# Fitting a minibinder to a YdhG-like domain

How can a small helical protein cover greasy side chains while satisfying the polar groups around them? The target, a YdhG-like domain-containing protein from Proteiniclasticum, poses this problem with a site that mixes aromatic rings, charged residues and loop backbone. Computation, not experiment, supplies every structure here and every verdict on whether a mutation strengthens, weakens or maintains binding.

Target sequence: MKTCKKCGTAYEKEKGHVCEVEKKEVESYILSQREEIQPLLREIRETILSAVPGAYEKISWKMPTFYKTHDIIHFAAFKNHWGLYPGPVAIEHFKERFEGLTYSKGAVQFPYDRPLDKKLIYDMTRWCHETGNHH

Starting 84-residue binder: GEEELERAIDRFVRENMDALWEEVKREGATLEEMKDAAEALIANMGAQIGSALPEEEKPLAERFLERLAERYFAEMVRKHKALQ

Structure prediction before any mutation:
Amino acid sequence: MKTCKKCGTAYEKEKGHVCEVEKKEVESYILSQREEIQPLLREIRETILSAVPGAYEKISWKMPTFYKTHDIIHFAAFKNHWGLYPGPVAIEHFKERFEGLTYSKGAVQFPYDRPLDKKLIYDMTRWCHETGNHH
Amino acid sequence: GEEELERAIDRFVRENMDALWEEVKREGATLEEMKDAAEALIANMGAQIGSALPEEEKPLAERFLERLAERYFAEMVRKHKALQ
């Protein structure tokens, strides 16, 4: 028996717990962004969740963060691009699919004026989950 | 302990913020571009630090990172205004 430190709900450890406070924090993050990119951010969120059925979401490091027993992946919105944060091993693994995208050791940037590449996001998220590479 | 973790995070943040400041000076970035770059750097630093720590240390480390990064970013804003 555990008690969620965010919402106070008691739950069985092995069953997990969908924390409504954590979900509301992610929704609030999205709503705090410019209205024009909010649909895109929701689409990113849904793509990540579809790649790992049963994943939980929270805000960590000032970013929407998706996790099960460990953090899997993060994303963040900026003025001219959004970023995906799958960790450095994932960046090295997927970098050949980053045609024209700016990337760094642990992050890849996606300009808002390009169509959302759902397949890439899905594949990276699933790979991070399945391999346990999330840093 | 706690003081050593804080010192390690302080050093990590300072070193990365110095590099960002040199990039800002070289590129002639606007204040808004500086904020975007700094936020991206903080998020990337946070994800890296968090993934390397035991779960019980993550909340403390997250708090230290936020406080230190905000302090160093405020310093960058002051330096940017001084370049006017």

## A43->D

Does binder helix 2 benefit from an acid in place of A43, whose contacts are unknown because the starting design cannot be placed reliably?

The variant underperforms the start in silico. Its placement is also uncertain, so no contacts explain the result.

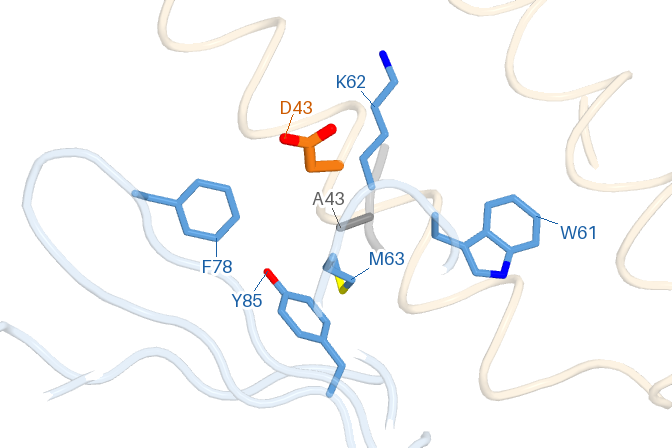
A43->D, with the old side chain gray, the new one orange, and target W61, K62, M63, F78 and Y85 blue. In every panel, a dashed line is a polar contact in that particular model; some don't hold up in repeat predictions, and the text doesn't count them.

## E66->F

What if E66 in binder helix 3, likewise without assignable contacts, becomes phenylalanine?

A predicted gain makes this the running best. The binder now has a defined pose, with F66 against target W61 and K62. The ring probably suits the indole and the lysine's hydrocarbon stem better than a carboxylate does.

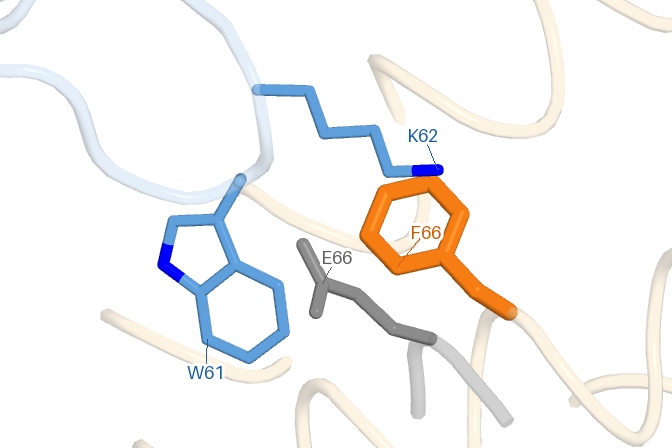
E66->F beside target W61 and K62.

## F66->P

Can proline stand in for binder F66, which rests on target W61 and K62?

The predicted loss is large, and no dependable pose remains. Proline removes the aromatic surface and probably distorts helix 3 too.

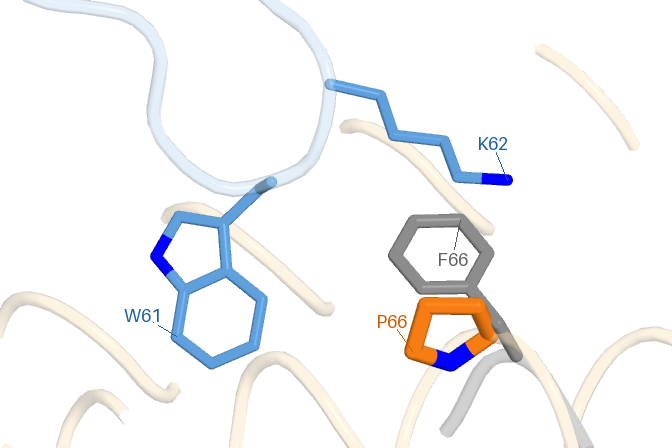
F66->P beside target W61 and K62.

## F66->Q

How does helix-compatible glutamine fare where binder F66 meets target W61 and K62?

It underperforms badly in silico, again without a reliable pose. A polar amide appears poorly suited to this patch, and F66 stays.

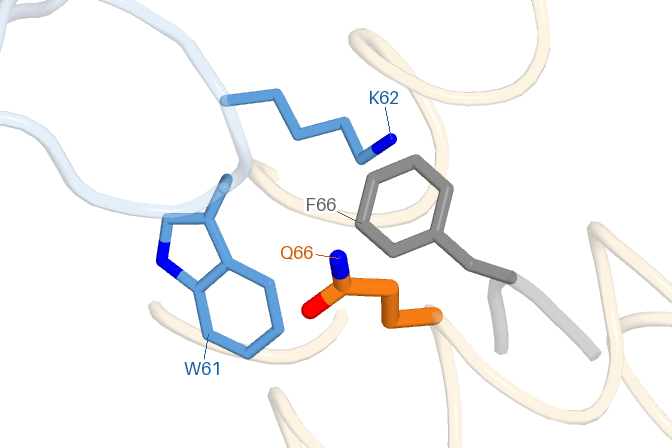
F66->Q beside target W61 and K62.

## S51->Q + A61->Y

Binder S51 in helix 2 lies against target H134, while binder A61 in helix 3 grazes target W61. What happens when both grow?

The result is a large predicted loss, with placement uncertain. Crowding is plausible, but neither mutation can be blamed individually.

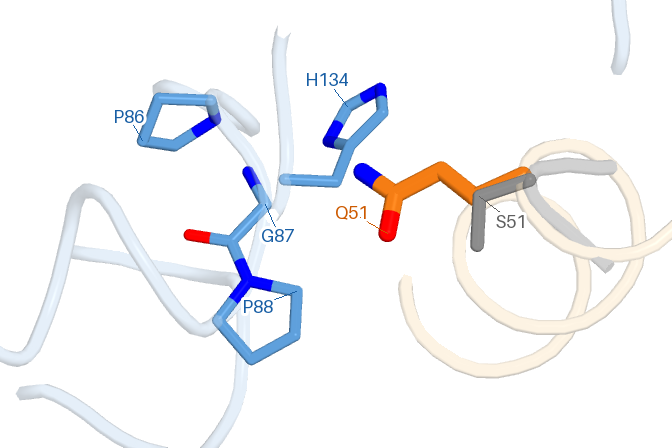
S51->Q, overlaid on the earlier design's pose, with target P86, G87, P88 and H134.

## A61->W

What does tryptophan do in place of binder A61, which only brushes the target's own W61?

This variant falls far below the running best in silico and cannot be positioned reliably. Both variants with a ring here fare poorly, suggesting limited room.

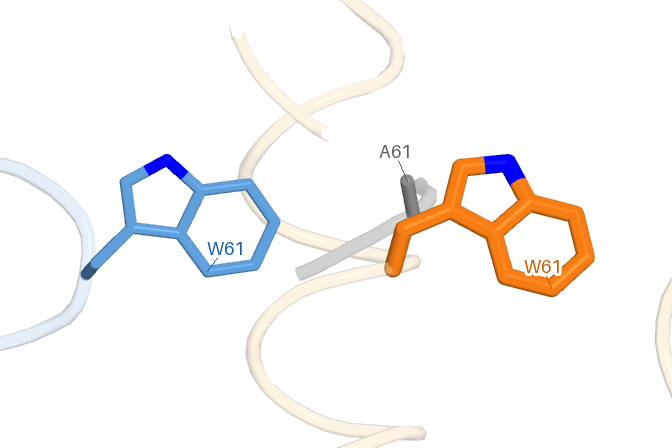
Binder A61->W beside target W61.

## A47->S + G50->N

In binder helix 2, A47 rests on target Y85 and G50 skims target W61. What comes of adding polar groups at both?

The pair brings a large predicted gain and is carried forward. S47 keeps the Y85 contact, while N50 lies against target W61 and hydrogen-bonds to it and to target D71. Binder N44 also gains a hydrogen bond to the target's G106 backbone and contact with A107. These bonds probably anchor the helix, though the two mutations' shares cannot be separated.

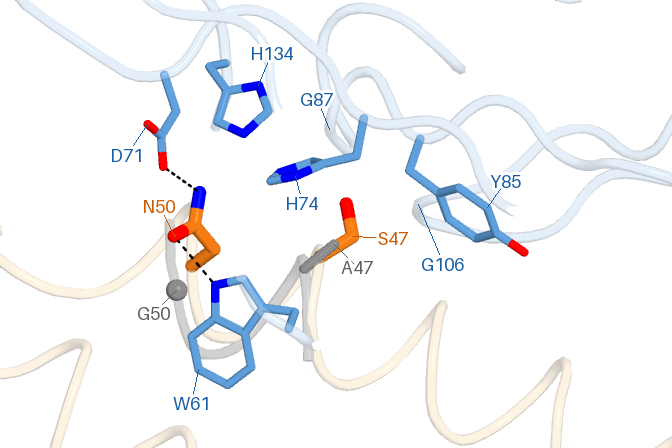
A47->S + G50->N among target W61, D71, H74, Y85, G87, G106 and H134.

## E62->H

Binder E62 in helix 3 leans on target W61 and hydrogen-bonds to its backbone. Can histidine do that job?

A large predicted loss follows. The binder sits differently, and H62 has no lasting target contact, suggesting that glutamate helps set the orientation.

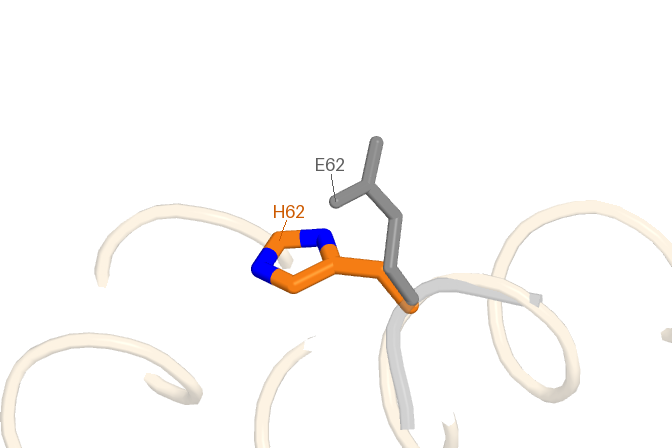
E62->H, with the old binder overlaid on the variant's pose.

## E62->L

Would nonpolar leucine serve where binder E62 engages target W61 and its backbone?

Leucine underperforms by a wide margin in silico. The pose changes and L62 finds no steady partner, plausibly because its side chain cannot hydrogen-bond. E62 is retained.

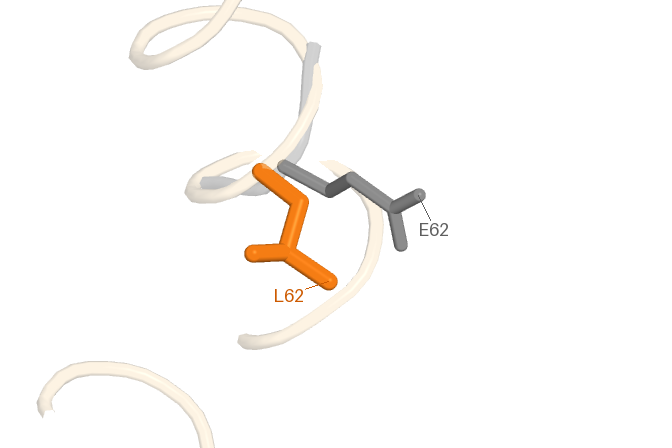
E62->L, with the old binder overlaid on the variant's pose.

## K35->E

Binder K35 in helix 2 makes no persistent target contact. Does reversing its charge matter?

The variant outperforms the running best in silico and replaces it. E35 has no persistent partner either, so contacts do not explain the gain. Longer-range attraction to the target's lysines is one possibility.

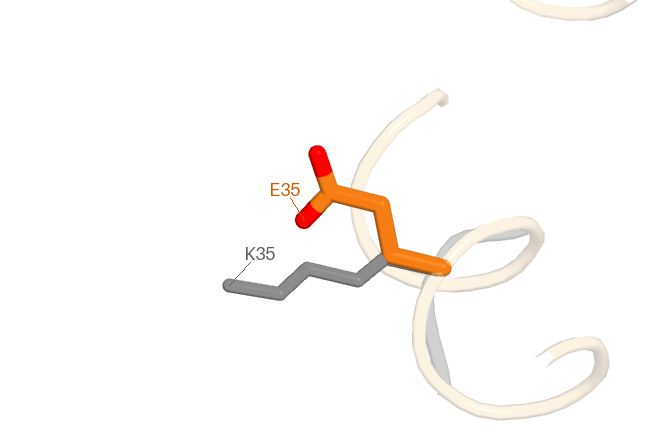
K35->E on the binder.

## G46->M

Binder G46 in helix 2 lightly touches target W61. What does a methionine do there?

It produces a large predicted loss and leaves no trustworthy pose. The helix may pass too close to the target to accommodate a long side chain.

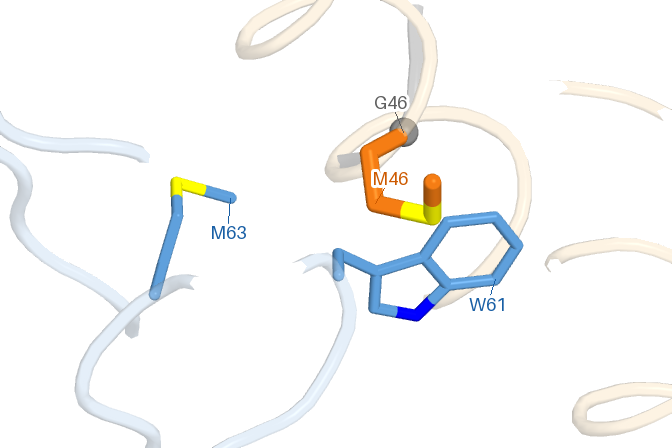
G46->M, overlaid on the earlier design's pose, with target W61 and M63.

## N44->D

Binder N44 in helix 2 hydrogen-bonds to target S104 and the G106 backbone, nestling against G106 and A107. What if its amide becomes a carboxylate?

This is a predicted gain, and D44 joins the running best. The contacts are unchanged. Aspartate may accept stronger hydrogen bonds within the same shape, and its charge may suit nearby target K105.

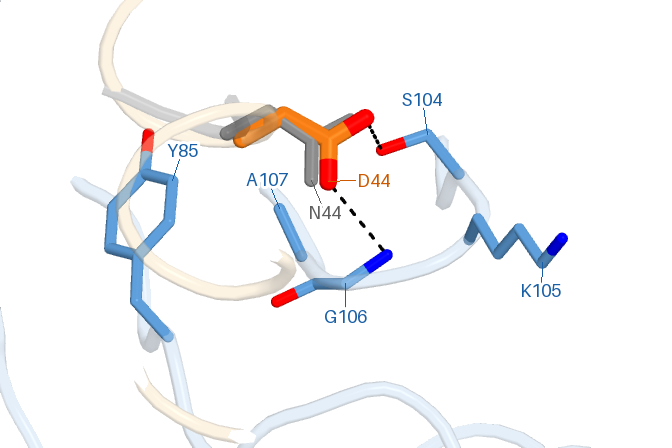
N44->D with target Y85, S104, K105, G106 and A107.

## G46->A

What does a single methyl group change at binder G46, which skims target W61?

The prediction is essentially level, so glycine stays. A46 rests on target W61, and binder D44 and S51 gain hydrogen bonds to the backbones of target A107 and H135, respectively. However, binder A43 loses contact with target M63. A methyl apparently fits where methionine does not, without net benefit.

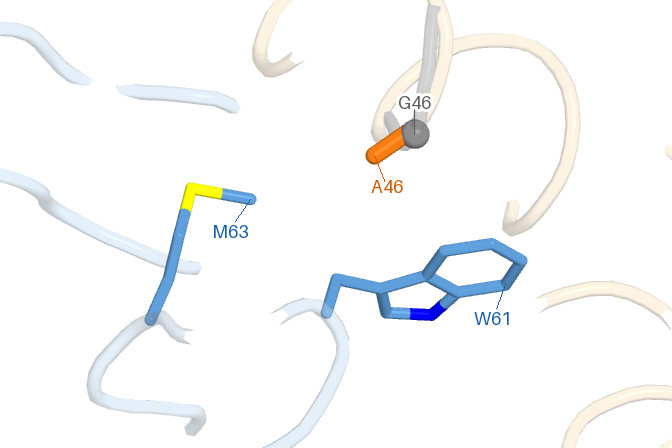
G46->A with target W61 and M63.

## A43->I

Binder A43 now sits against target M63, F78 and Y85. How does this hydrophobic cluster receive isoleucine?

The variant underperforms in silico. I43 keeps those partners, and binder D36 and A40 gain contacts with target K79 and F78, respectively. Yet binder S47 loses hydrogen bonds to the target's G87 and G106 backbones, and binder Q48 leaves target P88. The branched side chain may tilt helix 2 away from these loops.

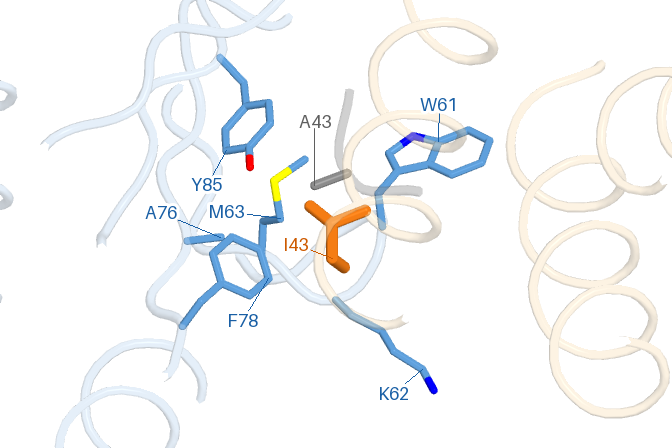
A43->I with target W61, K62, M63, A76, F78 and Y85.

## F66->A

What follows from trimming binder F66, which covers target W61 and K62, to alanine?

The outcome is a predicted loss. A66 only grazes target K62, although binder S51 gains contact with target H135. Alanine permits a defined pose, unlike proline or glutamine, but seems too small to replace the ring's packing.

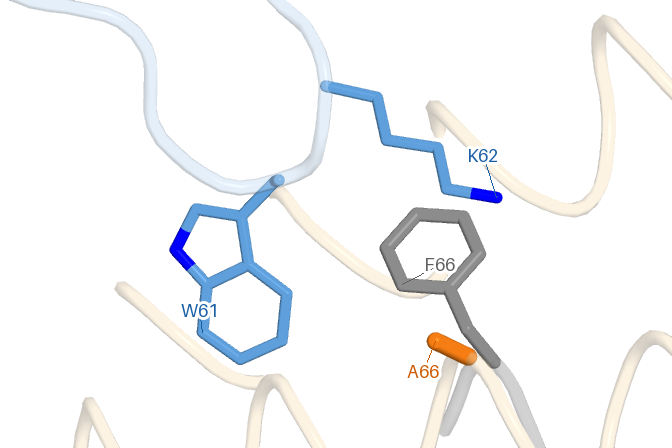
F66->A beside target W61 and K62.

## E62->V

Binder E62 now touches target S60 and W61, still bonding to the W61 backbone. Is valine an alternative?

In silico it underperforms heavily. The pose shifts and V62 holds no steady contact. As with histidine and leucine, losing glutamate's reach and hydrogen bond is the likely cause.

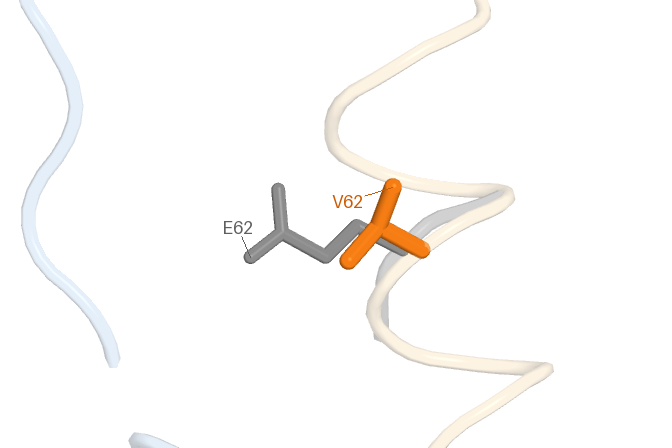
E62->V, with the old binder overlaid on the variant's pose.

## D44->A + Q48->R

In binder helix 2, D44 hydrogen-bonds to target S104 and G106, while Q48 lies against target P88 and K105. How do alanine and arginine compare?

Together they give a predicted loss. A44 merely brushes target Y85, S104 and A107, and R48 puts its positive charge against target K105. Binder S47 loses its bonds to the target backbone, and binder E62 leaves target S60. Missing hydrogen bonds and charge repulsion may both contribute, but neither mutation is tested alone.

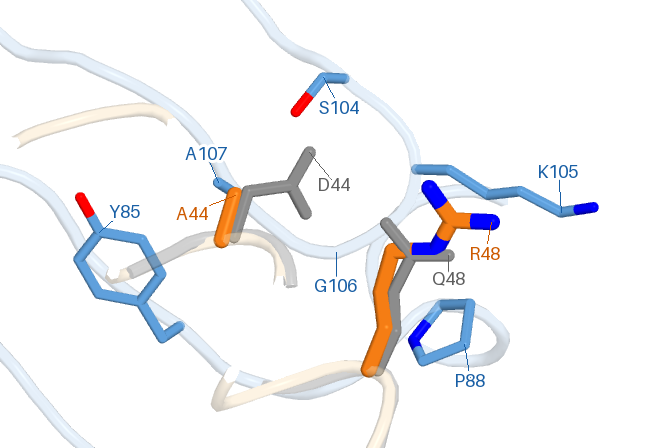
D44->A + Q48->R with target Y85, P88, S104, K105, G106 and A107.

## The resulting design

The overall best carries K35->E + N44->D + A47->S + G50->N + E66->F. It far outperforms the start in silico, with a confidently predicted interface.

Final sequence: GEEELERAIDRFVRENMDALWEEVKREGATLEEMEDAAEALIADMGSQINSALPEEEKPLAERFLFRLAERYFAEMVRKHKALQ

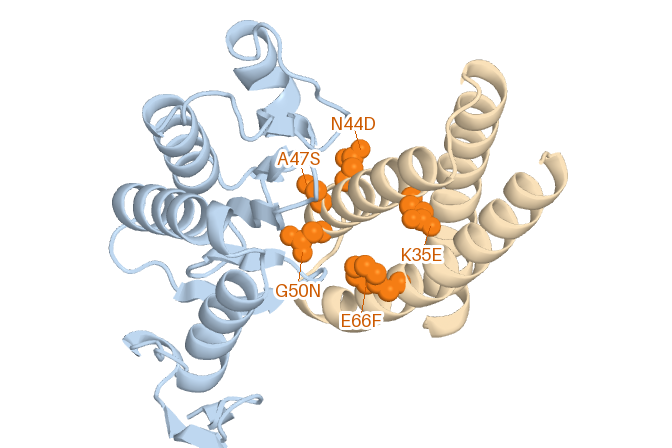
The final complex, with the target pale blue, the binder pale orange and side chains that differ from the start as orange spheres.

## What this target wants

The predictions favor surrounding target W61 with both packing and hydrogen bonds. Binder I49, L65 and aromatic F66 supply nonpolar surface, E62 reaches the W61 backbone, and N50 bonds to target W61, D71 and H134.

Along helix 2, they favor compact side chains: alanine at 43 against the hydrophobic cluster, glycine or alanine at 46, and D44 and S47 bonding to the target's loops. Acidic residues appear to suit the helix's early turns, where binder E32 and D36 form salt bridges with target K79 and glutamate is preferred to lysine at 35.

The predictions argue against replacing binder E62 or F66, putting an acid or a branched side chain at 43, and adding bulk at 46 or 61. Positive charge beside target K105 is also suspect, though that evidence comes from a paired mutation.